# Nanobody design against a Cupin 2 conserved barrel domain protein from Actinomycetes

Target sequence: MPTTPMKSLHELGQELVTRAHEASSGRAAATLNADHRSLKQLVLALRAGSALSEHENPGQATLQLLSGTATVSTAEMTWHGSAGDYLVIPDRKHDLRAVSDAVVMLTFVKDANRPEPPAAADLRSDT

Starting nanobody, numbered sequentially along the chain: DVQLQASGGGSVQAGGSLRLSCVASQNLSDFFYIGWYRQVPGSQRERVALIFFFMPDLAGSVEGRFTISRDNAKNSIYLQMNNLKPEDSAVYYCRAIFRGPYWGQGTQVTVSS

In silico complex, binder last:
Amino acid sequence: MPTTPMKSLHELGQELVTRAHEASSGRAAATLNADHRSLKQLVLALRAGSALSEHENPGQATLQLLSGTATVSTAEMTWHGSAGDYLVIPDRKHDLRAVSDAVVMLTFVKDANRPEPPAAADLRSDT
Amino acid sequence: DVQLQASGGGSVQAGGSLRLSCVASQNLSDFFYIGWYRQVPGSQRERVALIFFFMPDLAGSVEGRFTISRDNAKNSIYLQMNNLKPEDSAVYYCRAIFRGPYWGQGTQVTVSS
């Protein structure tokens, strides 16, 4: 069988759902781009009821829902999604919760279009 | 349930280096969020460095001077701190998120002029 650069996200997602059910965290992930480039991507499976608890992403991020149903919530808003849906993840604290077994692709762009912050006196971090 | 043990703090002169270690009681793959915070007495803890799923991210104030890394075989993450400045003096804590957040005990870093 030849090694090819093309990957089936469908087949990877199915494998990750199986691993998510075996994992105590209820999730499993695989990176698609491990090189040190600005664009970072991973596929994440969550078993139904599991979540990425409240956090902030390290950069601009998007979510593509590849299978299942899930919600993304901030303190102010909740977005409901199903397979085929796309969301620009809010630049604030949020969670991601699987309603059914769910597979998402997360895409991050580190520092691409963000203004370079001032030095250590910048108070934007957890304030 | 989850235990995080930080170590490697100490005293150094400005311009020096230290390496902090944080050992987790379980597999690092269980955490989608693991990294380092620091705190000066009377202030809130501030994020210094993070590994998010496998992607490192550093606070702007330490970028270029600090490096975060992981060793899955030892269930450990590391903070290599180079070119230390007095303003880096703080208690350093590791933090991880599994189902909820967990904090390690702190390790003191003191940088003298």

All structures and binding effects here were computed rather than measured, and they may be mistaken.

## Round 1: F32Q

For binding to the target, F32Q was predicted to be highly detrimental. In the binder's CDR1, F32 had rested against target R27, L52 and H55, and with glutamine the complex could not be modelled reliably. A flexible polar amide was probably a poor substitute for a flat, hydrophobic ring. The starting design remained the baseline.

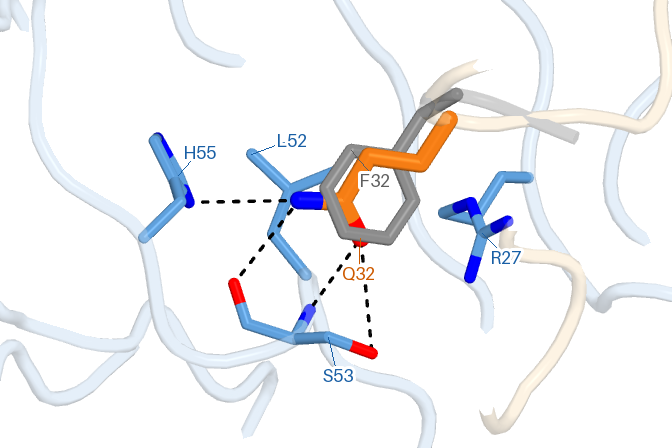
F32Q beside target R27, L52, S53 and H55, with the old side chain gray, the new one orange and target residues blue. These views use one predicted model apiece and draw its polar contacts as dashes; a bond that most other predictions lack is treated as absent in the text.

## Round 2: M55L and D57F

M55L with D57F, both in CDR2, was a predicted gain for binding and became the baseline. L55 kept methionine's contacts with target K40 and F108 and added T31, A34 and L42. F57 gave up aspartate's salt bridge to target K110 but lay against K40, P58, F108 and K110.

The pose shifted, letting binder R47 hydrogen-bond to the target N57 backbone and binder F52 reach target L106. Broader nonpolar contact may have outweighed the lost charge pair, though neither swap could be credited separately.

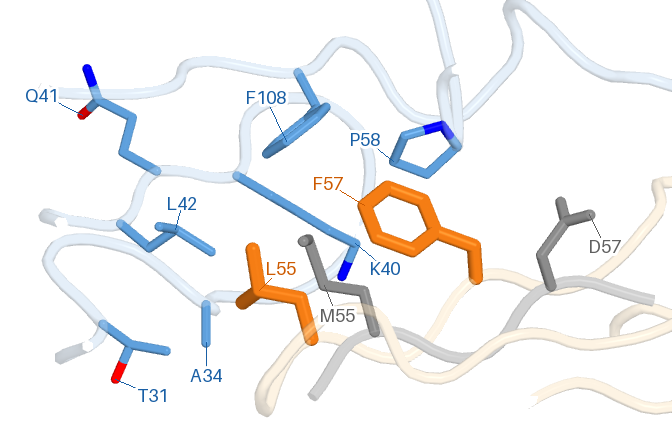
M55L and D57F among target T31, A34, K40, L42, P58 and F108.

## Round 3: D30M and F32I

The expectation from modelling was that D30M with F32I greatly weakened binding. Binder D30 had hydrogen-bonded to target S24 and, through its backbone, to R27, while F32 met target R27, L52 and H55. No dependable pose emerged. Losing either the polar side chain or the ring could have been responsible, and both swaps were dropped.

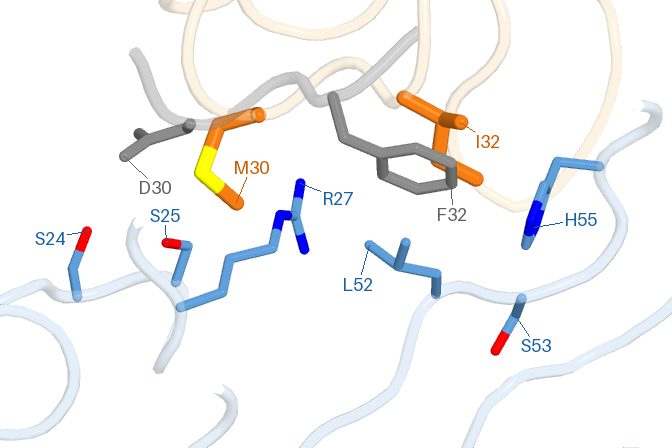
D30M and F32I near target S24, R27, L52 and H55.

## Round 4: P56W

For target binding, P56W was modelled as detrimental and was not kept. This CDR2 position held its backbone hydrogen bond to target K40, but the large indole added no contact. The pose moved and binder L55 lost target T31, suggesting that extra bulk or the loss of proline's rigidity disturbed the loop.

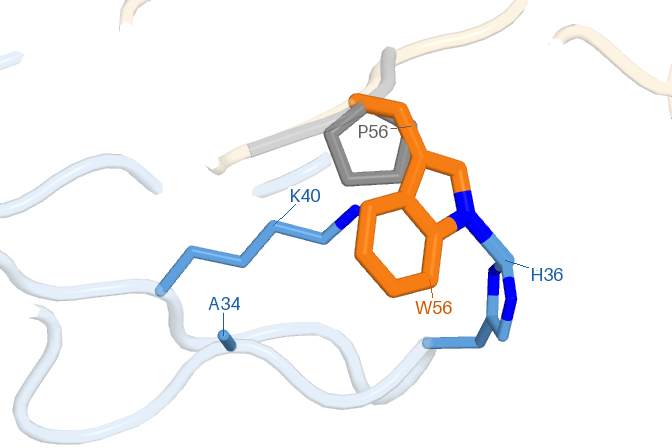
P56W near target A34, H36 and K40.

## Round 5: Y33S and P56I

Y33S with P56I was a large predicted loss for binding, so the baseline stood. In CDR1, Y33 had leaned on target H55, whereas serine made no lasting contact. I56 preserved the backbone bond to target K40. As the pose shifted, binder F52 lost target L106 and binder R99 lost its backbone bond to target S53. The missing tyrosine ring was a plausible cause, but the proline had changed too.

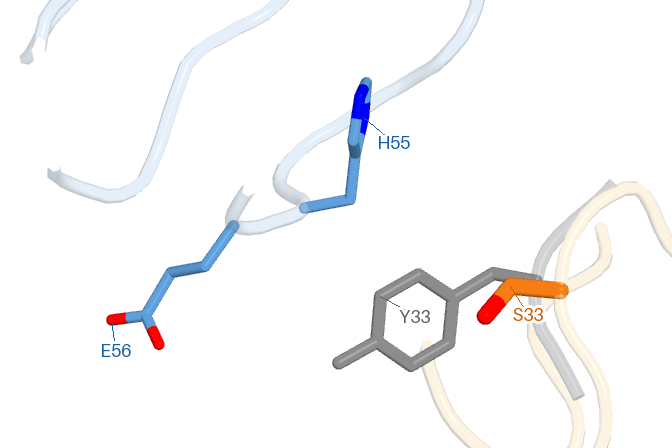
Y33S beside target H55 and E56.

## Round 6: P101D

The prediction was that P101D strengthened binding, and it joined the baseline. Neither proline nor aspartate at this CDR3 position touched the target consistently. However, binder F98 gained a backbone hydrogen bond to target S53. Replacing proline may have let the loop settle differently, an indirect effect at most.

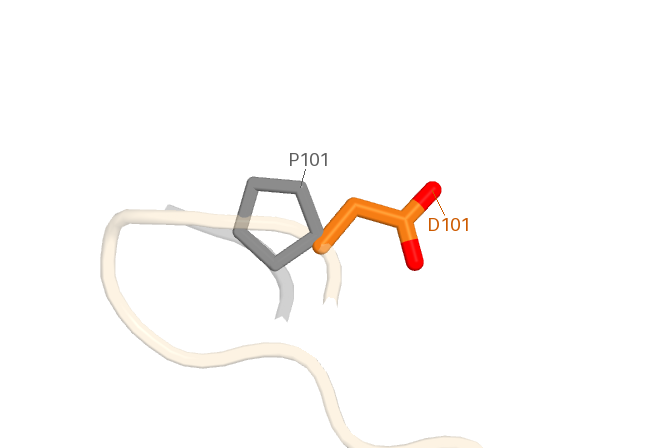
P101D, with no target residue close enough to be drawn.

## Round 7: Y33T

For binding, Y33T was computed to be strongly detrimental and was discarded. Threonine did not maintain tyrosine's contact with target H55, and binder F52 lost that histidine as well. Together with round 5, this suggested that small hydroxyl side chains could not replace the ring's reach and flat surface.

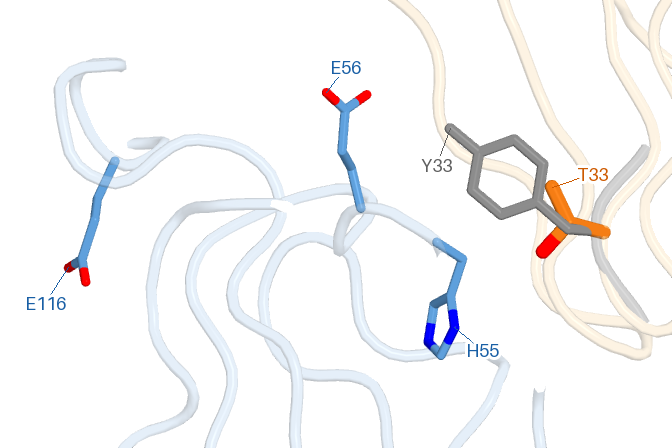
Y33T with target H55, E56 and E116.

## Round 8: F57L

F57L was a predicted loss for binding, leaving the baseline in place. Leucine still met target P58 and F108 and touched K110, but no longer reached K40. Binder P56 also lost its bond to target K40, binder L55 lost target L42, and binder F52 lost target H55. The phenyl ring appeared to seat the surrounding CDR2 residues better than a smaller aliphatic group did.

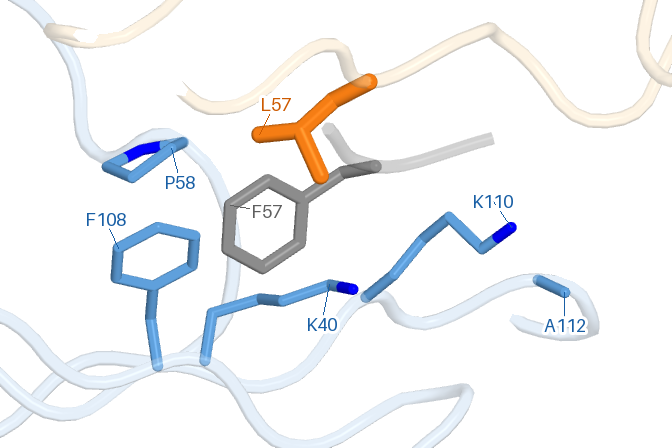
F57L among target K40, P58, F108 and K110.

## Round 9: F52E

The models suggested that F52E sharply weakened binding, and it was rejected. In CDR2, F52 had sat among target L42, H55, P58, L106 and F108. Glutamate gave no trustworthy pose, probably because a carboxylate would have to shed water to enter this largely hydrophobic site.

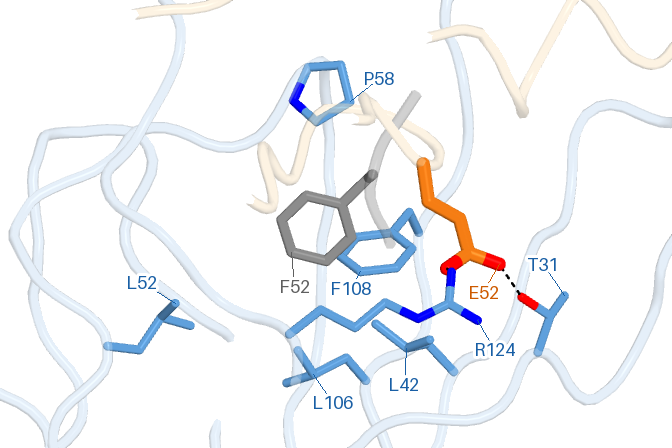
F52E near target L42, P58, L106 and F108.

## Round 10: F32L

For binding to the target, F32L was predicted to be severely detrimental and was dropped. With leucine replacing the ring against target R27, L52 and H55, the binder could not be placed with confidence. Hydrophobicity alone seemed insufficient here, perhaps because arginine and histidine both pair well with an aromatic face.

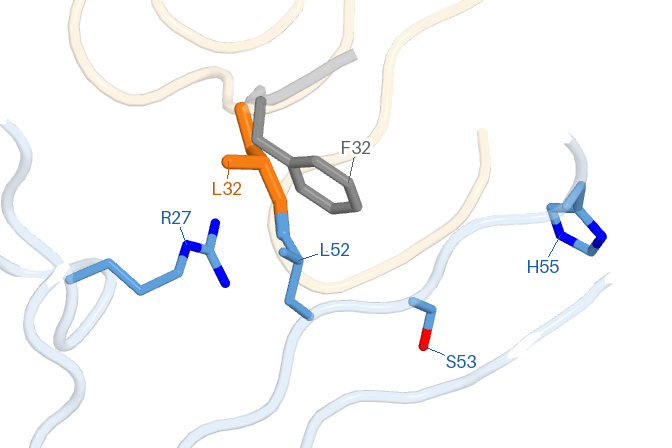
F32L beside target R27, L52, S53 and H55.

## Round 11: L55F

L55F was roughly binding-neutral in the predictions, so leucine stayed. Phenylalanine retained target T31, K40 and F108 but gave up A34 and L42. Binder F54 gained target A30, while binder F52 lost target L42 and binder R47 lost contacts at target N57 and P58. The site apparently tolerated a ring, although the contact losses did not explain the even result.

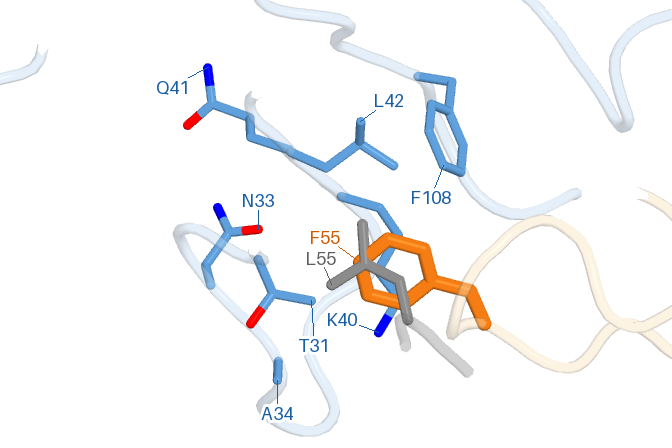
L55F among target T31, A34, K40, L42 and F108.

## Round 12: F32W

The expectation was that F32W weakened binding drastically, and the baseline was retained. Tryptophan was aromatic, yet it yielded no reliable pose where phenylalanine had fitted against target R27, L52 and H55. Given the glutamine and leucine results, this site seemed to select for size and shape as well as chemistry.

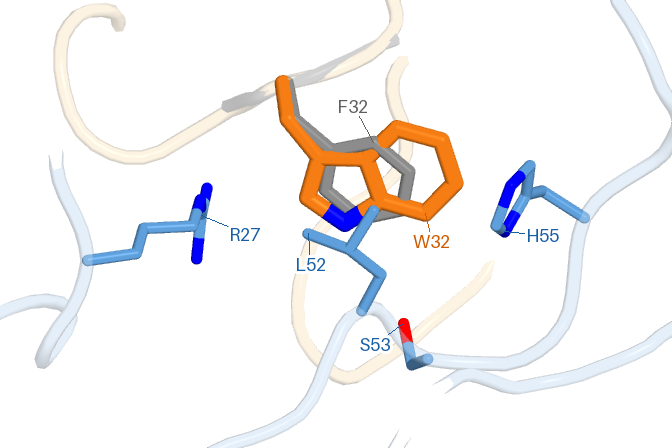
F32W laid onto the earlier design's pose, beside target R27, L52 and H55.

## Round 13: L50N and F57Y

For target binding, L50N with F57Y was modelled as very detrimental, and neither was kept. Both CDR2 residues had touched target P58, with F57 also meeting target K40 and F108. The variant had no convincing pose. Each swap brought a polar group toward the proline's nonpolar surface, so either could have contributed.

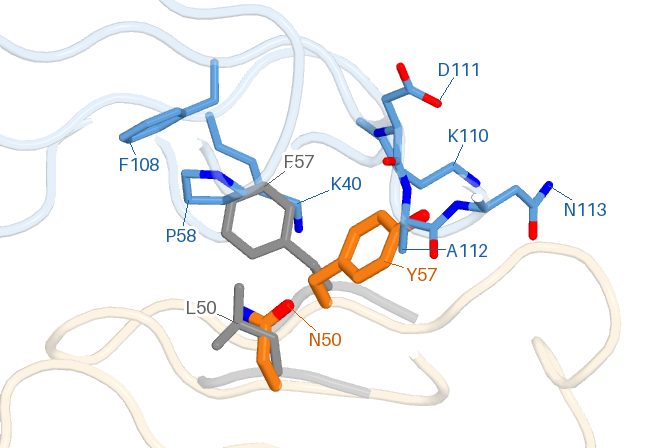
L50N and F57Y laid onto the earlier design's pose, near target K40, P58 and F108.

## Round 14: F54E

F54E was a computed gain for binding and entered the baseline. In CDR2, F54 had lain against target A29 and T31, whereas glutamate only grazed T31. The contacts did not account for the improvement. Possibly this position was exposed enough to suit a water-friendly side chain.

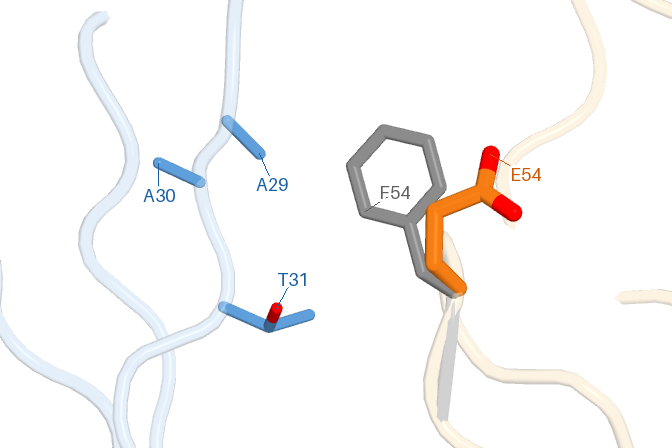
F54E beside target A29, A30 and T31.

## Round 15: L55W and P56D

The prediction was that L55W with P56D weakened binding greatly, so both were discarded. W55 traded target A34 for Q41 while keeping T31, K40, L42 and F108, and D56 lacked the backbone bond to target K40. Binder E54 and I97 gained contact with target T31 and S53, respectively, but binder R47 lost its hold on target N57 and P58. Either the bulky indole or the loss of proline may have unsettled CDR2.

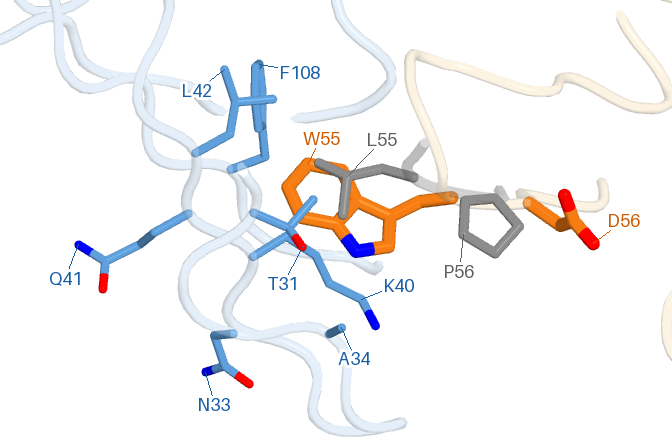
L55W and P56D near target T31, A34, K40, Q41, L42 and F108.

## Round 16: L50F and F52M

For binding, L50F with F52M was predicted to be heavily detrimental, and the baseline held. F50 still touched target P58. M52 kept target H55, P58 and F108 but missed L42 and L106. Binder Y33 also lost target H55, and binder R47 lost target P58. Methionine may have underfilled the site, or the new ring may have crowded its neighbours.

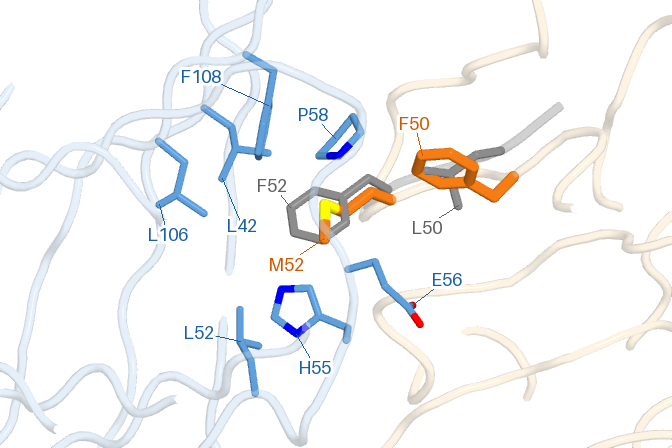
L50F and F52M among target L42, H55, P58, L106 and F108.

## Round 17: F57V

F57V was a modelled loss for binding and was not carried forward. Valine touched target F108 and K110 but reached neither K40 nor P58. As with leucine, binder P56 lost its bond to target K40 and binder F52 lost target H55, supporting the idea that a smaller side chain left the loop poorly braced.

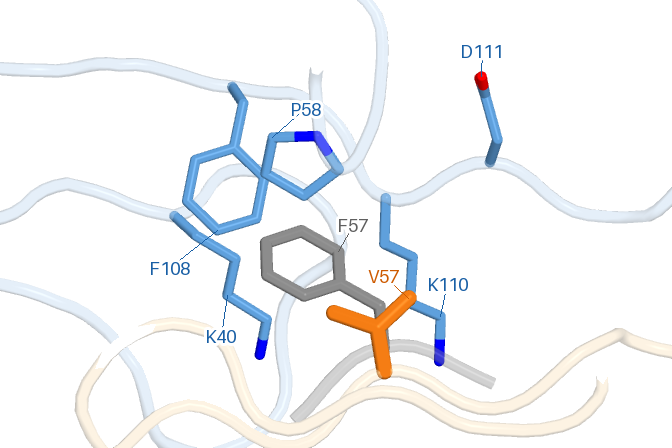
F57V near target K40, P58, F108 and K110.

## Round 18: D30N and R99K

The models suggested that D30N with R99K left binding about unchanged, so neither was adopted. N30 kept the backbone bond to target R27 and added a hydrogen bond to target S24. In CDR3, K99 merely brushed target S53, as arginine had. These conservative swaps appeared tolerable together, with no clear benefit from the added bond.

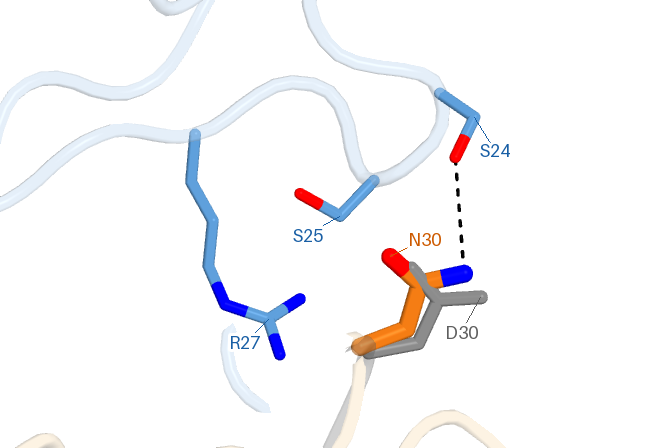
D30N beside target S24, S25 and R27.

## Round 19: D30N and F53M

For binding to the target, D30N with F53M was predicted to be highly detrimental and was rejected. In CDR2, F53 had nestled among target R27, A29, L42, L44 and L52, but methionine retained only L42. In the shifted pose, N30 lost the backbone bond to target R27 and just skimmed target E56. Binder L55 lost target A34, and binder R95 lost its salt bridge to target E56. Since D30N had been tolerated alongside R99K, F53M was the likelier cause, though it was never tested alone.

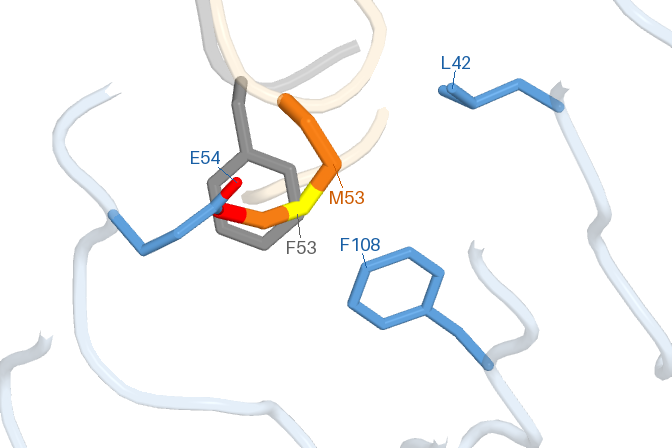
F53M near target L42, E54 and F108, with the old binder laid onto the new pose.

## The design with M55L, D57F, P101D and F54E

The round 14 baseline was the best design overall, with far better predicted binding than the start and a confidently modelled interface.

Final sequence: DVQLQASGGGSVQAGGSLRLSCVASQNLSDFFYIGWYRQVPGSQRERVALIFFELPFLAGSVEGRFTISRDNAKNSIYLQMNNLKPEDSAVYYCRAIFRGDYWGQGTQVTVSS

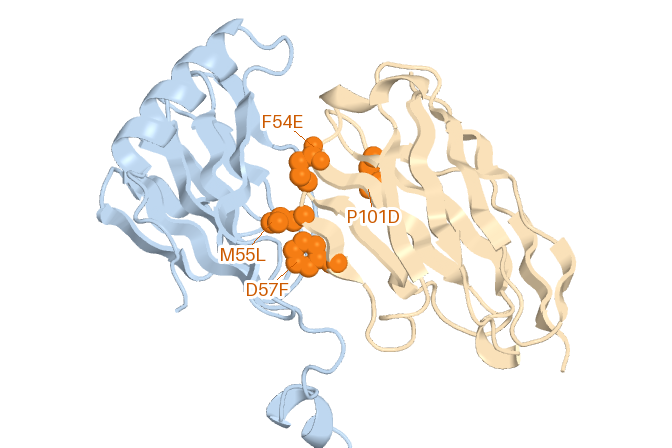
The whole final complex, with the target pale blue, the binder pale orange and side chains that differ from the start as orange spheres.

## What the target wanted from a binder

The predictions favored aromatic rings against the target's hydrophobic strand residues and the loop around H55 and P58. Binder position 32 needed phenylalanine against target R27, L52 and H55, and position 33 preferred tyrosine beside that histidine. Binder F52 and F53 covered the patch containing target L42, L44, L106 and F108, although the case for F53 came from a paired swap.

Near target K40 and F108, the models favored leucine or phenylalanine at binder position 55, proline at 56 and phenylalanine at 57. Binder L50 and R47 held target P58, while binder E63 and R95 formed salt bridges with target K110 and E56, respectively. Acidic side chains were favored at binder positions 54 and 101, which made little or no direct contact.

The predictions argued against a negative charge at binder position 52, shrinking 33 or 57, tryptophan at 56, and every replacement tried at 32, whether polar, aliphatic or a larger ring.